The target was a bacterial protein, Large polyvalent protein-associated domain-containing protein.

Target sequence, possibly a single domain: MDDILNKDERFRYMLLDRMRTDCEYYLGNGGRNARELWAGDEQLQIEYMVALYNSFDEDSKPQWLTLDEIYEFKELMCDNSYK

Starting nanobody, numbered sequentially along the chain: QVKLQQSGGGLVQPGGSLRLSCAASESISDFLAMGWYRQAPGNQRELVATITSSGVTRYADSVKGRFTISRDNAKNTVYLQMNNLEPGDTAVYYCNLLRFLGSRSFEDYWGQGTQVTVSS

Folding the sequences together gives this model.
Amino acid sequence: MDDILNKDERFRYMLLDRMRTDCEYYLGNGGRNARELWAGDEQLQIEYMVALYNSFDEDSKPQWLTLDEIYEFKELMCDNSYK
Amino acid sequence: QVKLQQSGGGLVQPGGSLRLSCAASESISDFLAMGWYRQAPGNQRELVATITSSGVTRYADSVKGRFTISRDNAKNTVYLQMNNLEPGDTAVYYCNLLRFLGSRSFEDYWGQGTQVTVSS
């Protein structure tokens, strides 16, 4: 976890965008396959995304993702009722 | 290994335009992010523009409204259109490719550099 948080703003911003795209694919055409997630695991994916999102100063937060949306991904991806 | 081949650049007068190109030796249609950095003599390398695989762009404040980053996945190439150039834009410009792999790994590649000189 700390290794990605110590990367520059470019890296963290682009990784968060990649991980968001992974979640959308996982829930859509990706068939809920955890190998499609950069972190390789649903819970770990969400933990990384929350940490990345919170690593940005308020004026640097991405305009294309909110913390509420990350928690929605958590609910949709980590609920055992789908397994 | 991915190789990045840069082209474009050169000497232009203030107010002029240039287009830089950066061609990758492999497909850029994966979850890749590419960008442009520049380094003037005596300074640290600074971010100019980035574009994600989903098409999200970001720019340094000093180039907003003048520079445009774009990508052509069919040609495995990213471009930097530079308009209304100023002497302060004089630098070596480097393209960068960041590829996020599975299993929490990544690759980070740099082009050879392209000189841009803005001088009357």

All structures and outcomes here were computed rather than measured, so every statement about binding is a prediction from a modelled interface.

The first variant changed the binder's CDR3, with G to D at position 102 and F to L at position 106. The result was a large predicted loss, with no reliable placement on the target. F106 had rested against target K7 and F11, while G102 only grazed target W38. Leucine offers less surface than an aromatic ring, and aspartate restricts a backbone that glycine leaves flexible, so either could have been responsible.

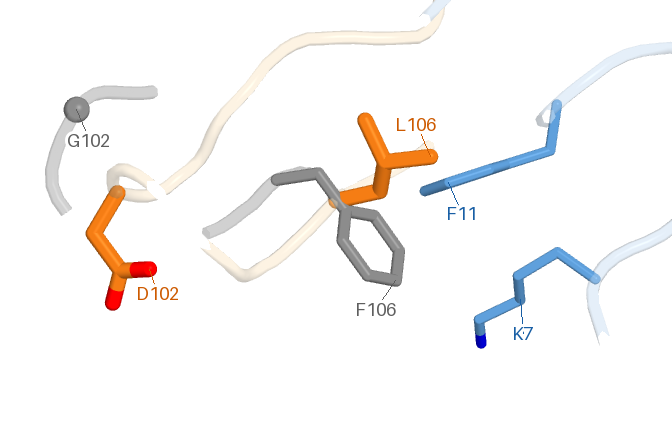
F to L at 106 and G to D at 102, overlaid on the earlier pose near K7 and F11, with old side chains gray, new ones orange and target residues blue. Throughout, dashed lines are the polar contacts of just the one model drawn; the description keeps to bonds found in a majority of the models.

Next came V to N at position 56 in CDR2 and S to G at position 105 in CDR3. Predicted binding improved, and this became the best design so far. V56 had made no steady contact, whereas N56 hydrogen-bonded to target D17 and lay against target W64. Binder S54 also gained hydrogen bonds to target R20 and T21, and binder T52 met target Y13. G105 kept the backbone hydrogen bond to target W38. An amide suits a site beside an aspartate, although the two substitutions were not tested separately.

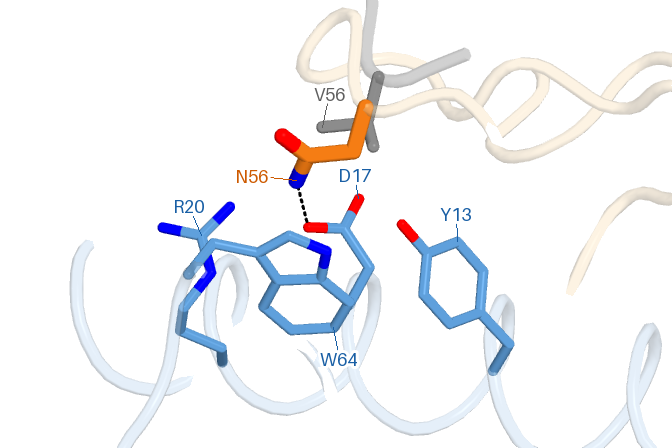
V to N at 56, with target Y13, D17, R20 and W64.

Four substitutions followed: L to F at position 32 in CDR1, and F to H at 100, G to S at 102 and F to Q at 106. The modelled interaction became much weaker, and the complex was left uncertain. L32 had touched target R18, F100 had nestled among target F11, M14, L15, R18 and W38, and F106 had covered target K7 and F11. Making both phenylalanines more polar plausibly spoiled this largely hydrophobic contact.

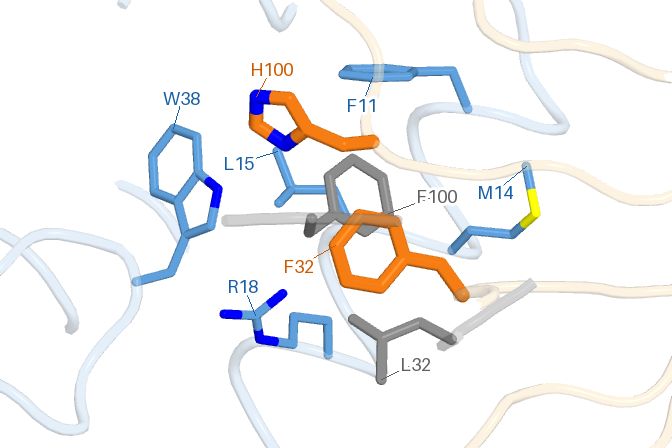
F to H at 100 and L to F at 32, with target F11, M14, L15, R18 and W38.

A lone substitution, M to Y at position 34 in CDR1, was computed to be strongly unfavorable, giving no dependable complex. M34 had hardly reached target M14, so the contacts did not explain this. That residue usually points into a nanobody's core, where tyrosine may have fitted poorly.

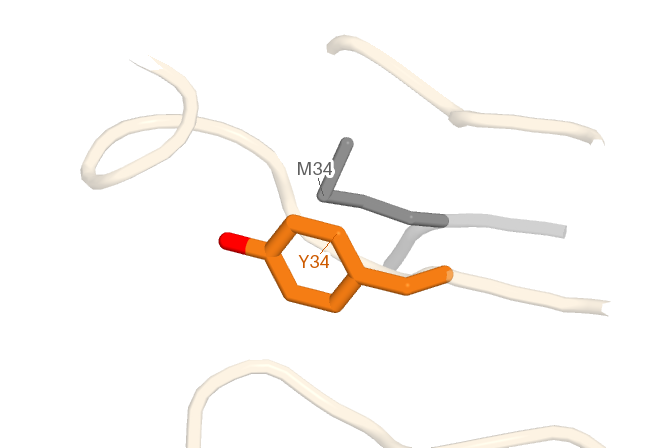
M to Y at 34, with no target residue near enough to be drawn.

With N to W at position 56 and L to F at position 98 in CDR3, predicted binding was greatly reduced and no convincing pose emerged. Tryptophan replaced the amide that bonded to target D17, and phenylalanine enlarged a side chain already against target F11 and M14. Crowding at either site was a possible cause.

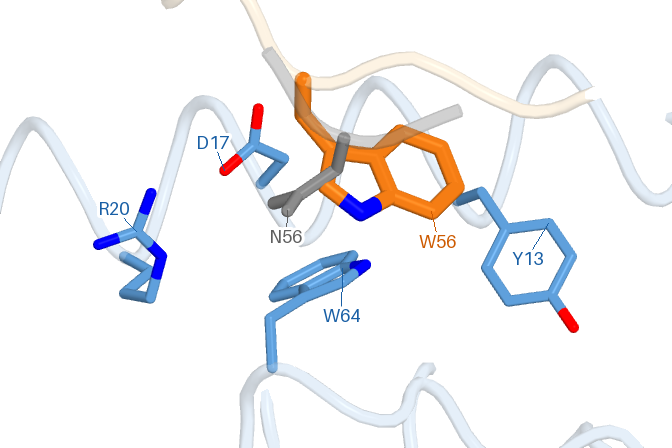
N to W at 56, with target Y13, D17, R20 and W64.

The next variant combined T to L at position 50 in CDR2 with G to R at position 102. It brought a large predicted loss, and the binder could not be placed with confidence. T50 had sat against target M14, perhaps with little room to spare, while G102 had only brushed target R18 and W38. An arginine there might also have been repelled by R18.

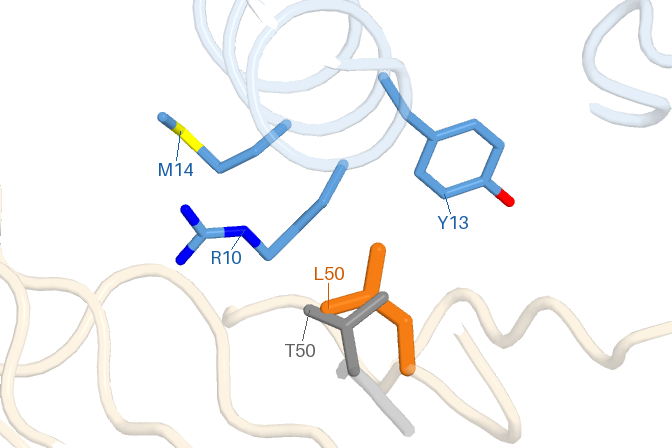
T to L at 50, with target R10, Y13 and M14.

T to L at position 50 was then paired with N to L at 56, L to Y at 101 and G to V at 102. The modelled interaction weakened sharply, leaving no trustworthy pose. Besides enlarging the residue against target M14, this removed the N56 amide and altered the CDR3 stretch where the L101 backbone bonded to target W38. No single cause could be picked out.

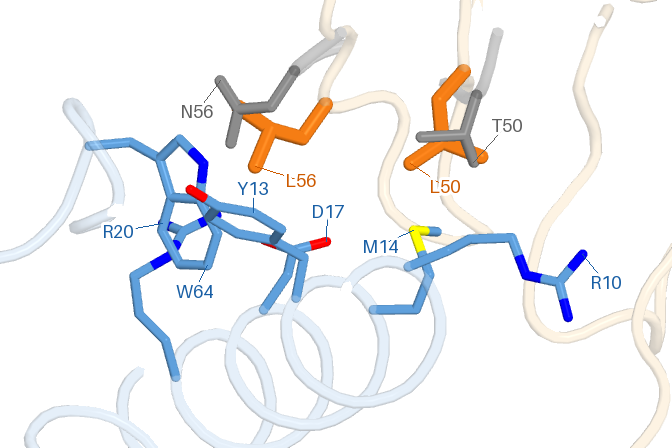
N to L at 56 and T to L at 50, with target R10, Y13, M14, D17, R20 and W64.

Another variant carried I to L at position 51, T to L at 52 and R to T at 58 in CDR2, plus N to L at 96 in CDR3. These were computed to be very unfavorable together, and the binding mode was unresolved. I51 had little contact, but T52 had hydrogen-bonded to target D17, R58 had formed a salt bridge with target E9, and N96 had hydrogen-bonded to target R10. Leucine side chains cannot hydrogen-bond and threonine has no charge, so lost polar pairings were a likely contributor.

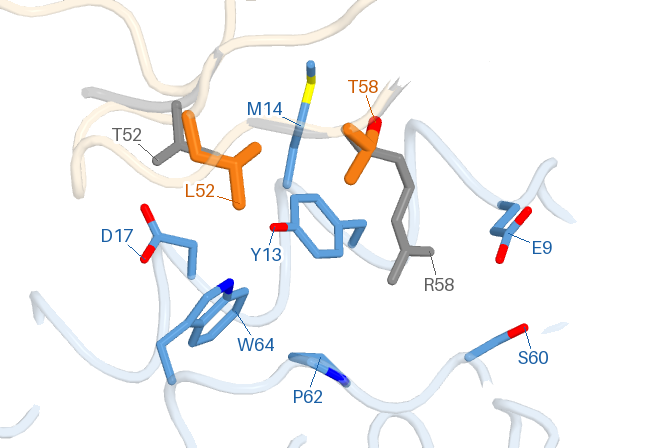
R to T at 58 and T to L at 52, overlaid on the earlier pose near target E9, Y13, M14, D17 and S60.

Changing T to N at position 50, F to T at 100, G to D at 102 and G to S at 105 greatly reduced predicted binding, with no credible complex. The starting design had accommodated S105, making it a weak suspect. A stronger one was T100, too small to cover target F11, M14, L15, R18 and W38 as the ring had, though the other substitutions could have contributed.

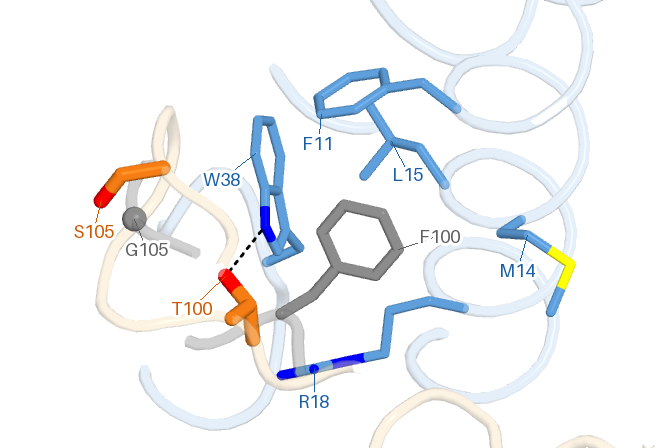
F to T at 100 and G to S at 105, with target F11, M14, L15, R18 and W38.

On its own, T to S at position 52 produced a large predicted loss and no secure placement. T52 had touched target Y13 and D17 and hydrogen-bonded to the latter. Serine keeps the hydroxyl and drops only a methyl group. That methyl may have steadied CDR2 in this design, but the contacts hardly explained so big an effect.

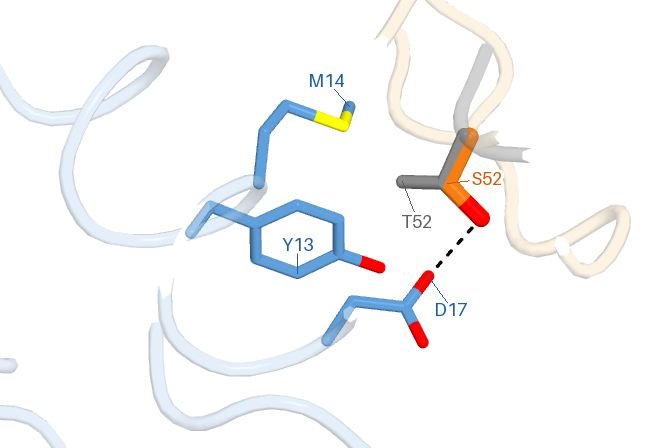
T to S at 52, with target Y13, M14 and D17.

The following variant had A to V at position 33, S to Y at 54, R to L at 58 and N to W at 96. Its modelled interaction was far weaker, and its pose indeterminate. A33 had lain against target M14, S54 had hydrogen-bonded to target D17, R20 and T21, and R58 and N96 had paired with target E9 and R10, respectively. Bulkier residues at 33, 54 and 96 may have overfilled these close contacts.

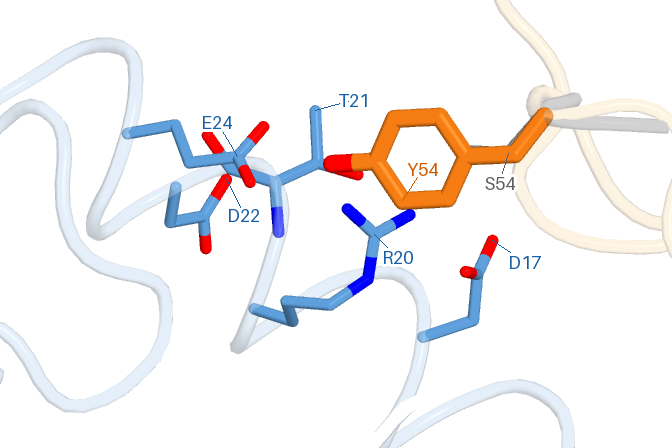
S to Y at 54, overlaid on the earlier pose near target D17, R20, T21, D22 and E24.

In CDR3, L to N at position 101 with R to M at position 104 was computed to be highly unfavorable, and no reliable complex formed in the model. Both original residues had bonded to target W38 through their backbones, and R104 had also lain along W38 and hydrogen-bonded to target Y48. Backbone bonds can survive a substitution, so a changed loop shape or lost side-chain contact might have been the cause.

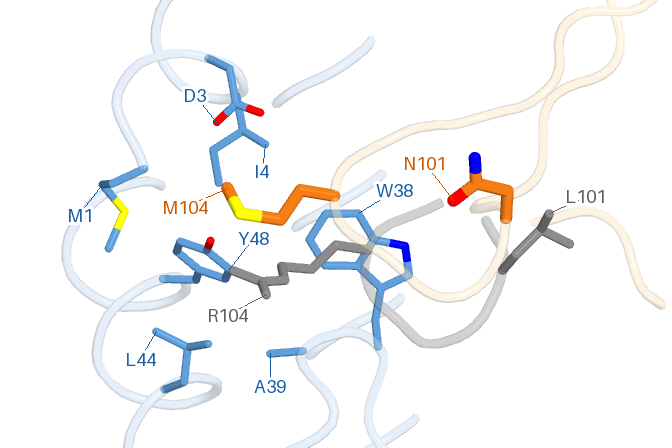
R to M at 104 and L to N at 101, overlaid on the earlier pose near target W38, A39, L44 and Y48.

A single substitution in CDR1, L to W at position 32, gave a large predicted gain and became the best design so far. Leucine had reached only target R18. Tryptophan spread across target M14, D17, R18 and T21 and hydrogen-bonded to the M14 backbone. Its broad ring and NH donor apparently suited this helical surface, outweighing the loss of binder T50's contact with M14 and binder T52's contact with target Y13 and bond to D17.

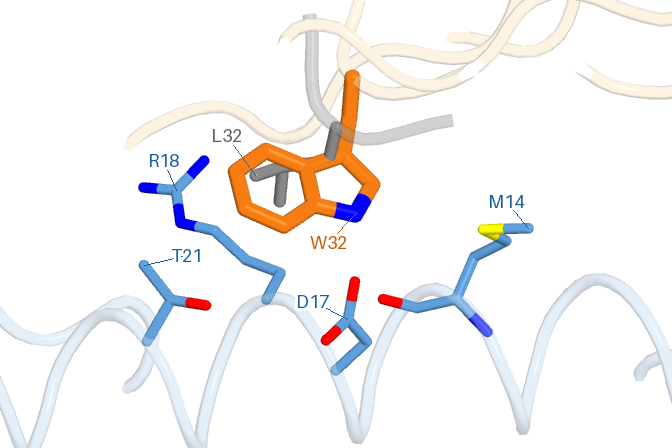
L to W at 32, with target M14, D17, R18 and T21.

With F to I at position 106 alone, predicted binding was sharply reduced. Isoleucine still met target F11 but lost target K7, and the pose shifted. Binder W32 gave up its contacts with target M14 and D17, including the hydrogen bond to the M14 backbone. New contacts from binder F31 and T52 did not compensate, suggesting that the ring at 106 helped position the whole binder.

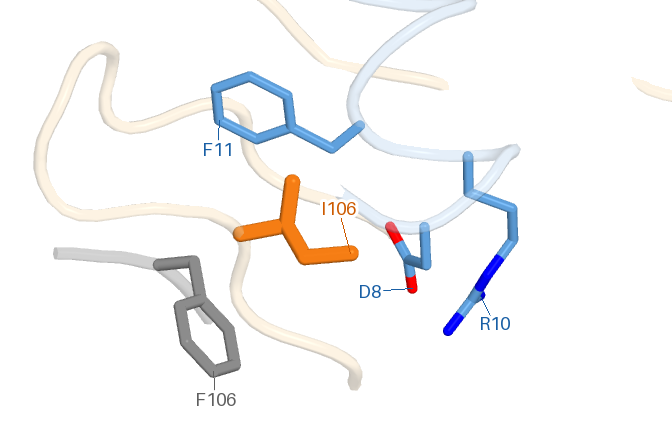
F to I at 106, with the old binder overlaid on the new pose near target D8, R10 and F11.

The next variant brought together T to S at position 52, R to M at 58, S to G at 103 and F to W at 106. The modelled interaction got stronger, making this the best design so far. W106 kept target K7 and F11 and extended to target I4. R58 had by then touched only target Y13, whereas the flexible M58 also lay along target E9 and R10. S52 kept contact with target M14 and added a hydrogen bond to D17, while G103, like the serine before it, scarcely met target W38.

Broader nonpolar contact probably helped, but no substitution could take sole credit. S52 had been strongly unfavorable in the predictions when introduced alone, so its effect seemed to depend on the surrounding residues.

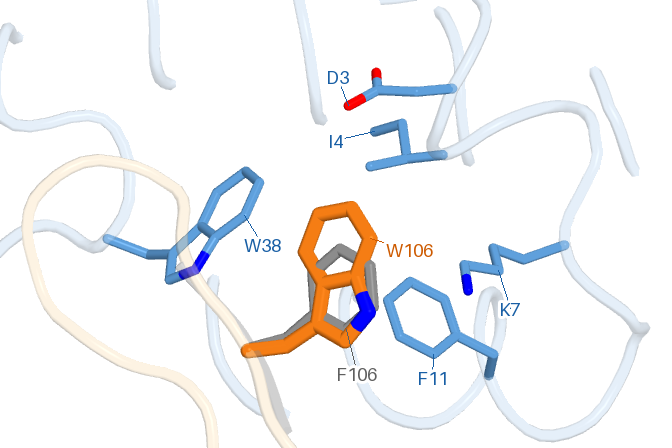
F to W at 106, with target D3, I4, K7, F11 and W38.

N to L at position 56 with R to L at position 104 left predicted binding essentially unchanged, and the pair was not kept. L56 still touched target D17 and W64 but lost the hydrogen bond and the contact with target Y13. L104 preserved arginine's backbone bond to target W38 and its contacts with W38, A39, L44 and Y48, suggesting that the charge was dispensable here. Elsewhere, binder T57 lost a bond to target Y13, while binder W32 and G103 gained bonds to target D17 and W38, respectively.

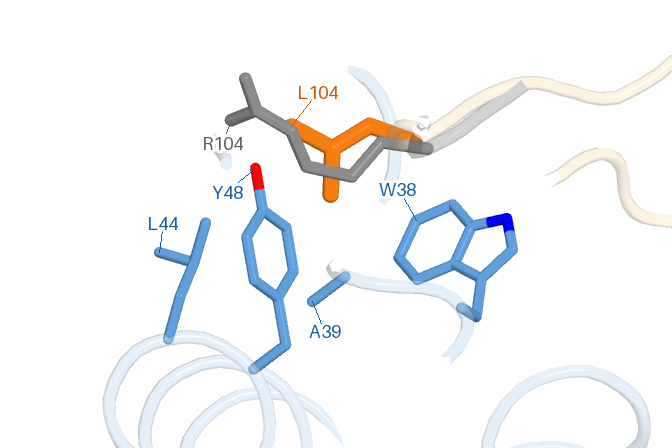
R to L at 104, with target W38, A39, L44 and Y48.

Pairing N to L at position 56 with F to Y at position 100 caused a large predicted loss, with no well-defined pose. Because L56 had been tolerated alongside L104, suspicion fell on Y100, although it was not tested alone. F100 had sat among target F11, M14, L15 and R18, where an added hydroxyl may have lacked room or a partner.

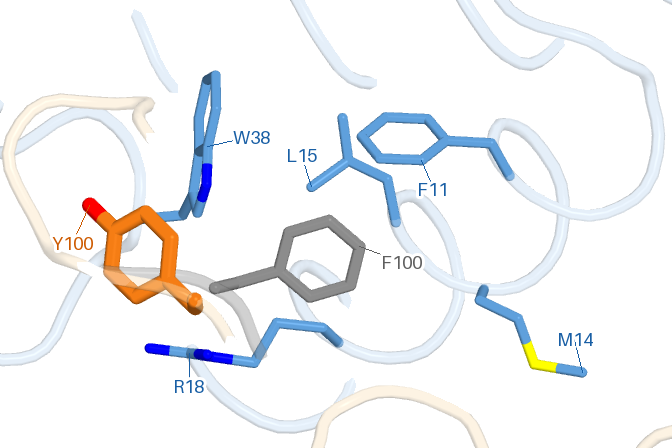
F to Y at 100, with target F11, M14, L15, R18 and W38.

The best design overall carried L to W at position 32, T to S at 52, V to N at 56, R to M at 58, S to G at 103 and 105, and F to W at 106. Its interface was modelled with confidence, and its predicted binding was greatly improved over the start.

Final sequence: QVKLQQSGGGLVQPGGSLRLSCAASESISDFWAMGWYRQAPGNQRELVATISSSGNTMYADSVKGRFTISRDNAKNTVYLQMNNLEPGDTAVYYCNLLRFLGGRGWEDYWGQGTQVTVSS

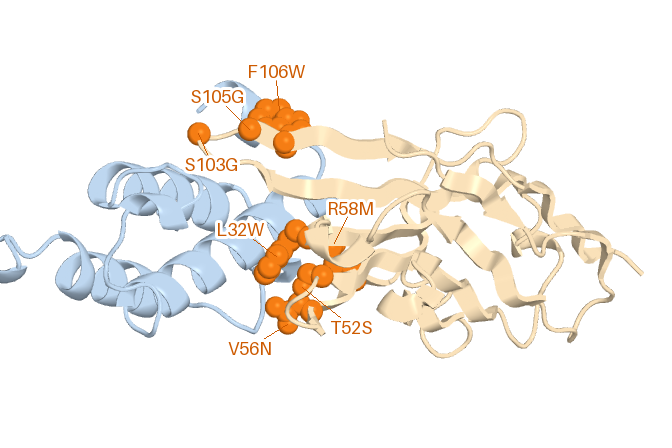
The whole final complex, with the target pale blue, the binder pale orange and side chains that differ from the start as orange spheres.

The predictions favored a binder that laid aromatic rings along the target's surface from I4 to T21. Binder W32, the clearest individual gain, covered target M14, D17, R18 and T21. F100 sat against target F11, M14, L15 and R18, and a large aromatic at 106 covered target K7 and F11, with tryptophan also reaching I4.

Around these rings, the favored design kept binder A33 and T50 compact against target M14, with L98 and M58 adding nonpolar contact near target R10. Small polar residues met the charges: binder S52, S54 and N56 bonded to target D17, and T50 and N96 to target R10. The binder backbone at 101, 104 and 105 held target W38. Leucines at 56 and 104 were tolerated as a pair.

The predictions argued most directly against isoleucine at 106, tyrosine at 34, and serine at 52 without the accompanying substitutions. Every variant that replaced binder F100, G102, T50 or N96 also fared much worse, though always with other changes, so those were residues to keep as a precaution.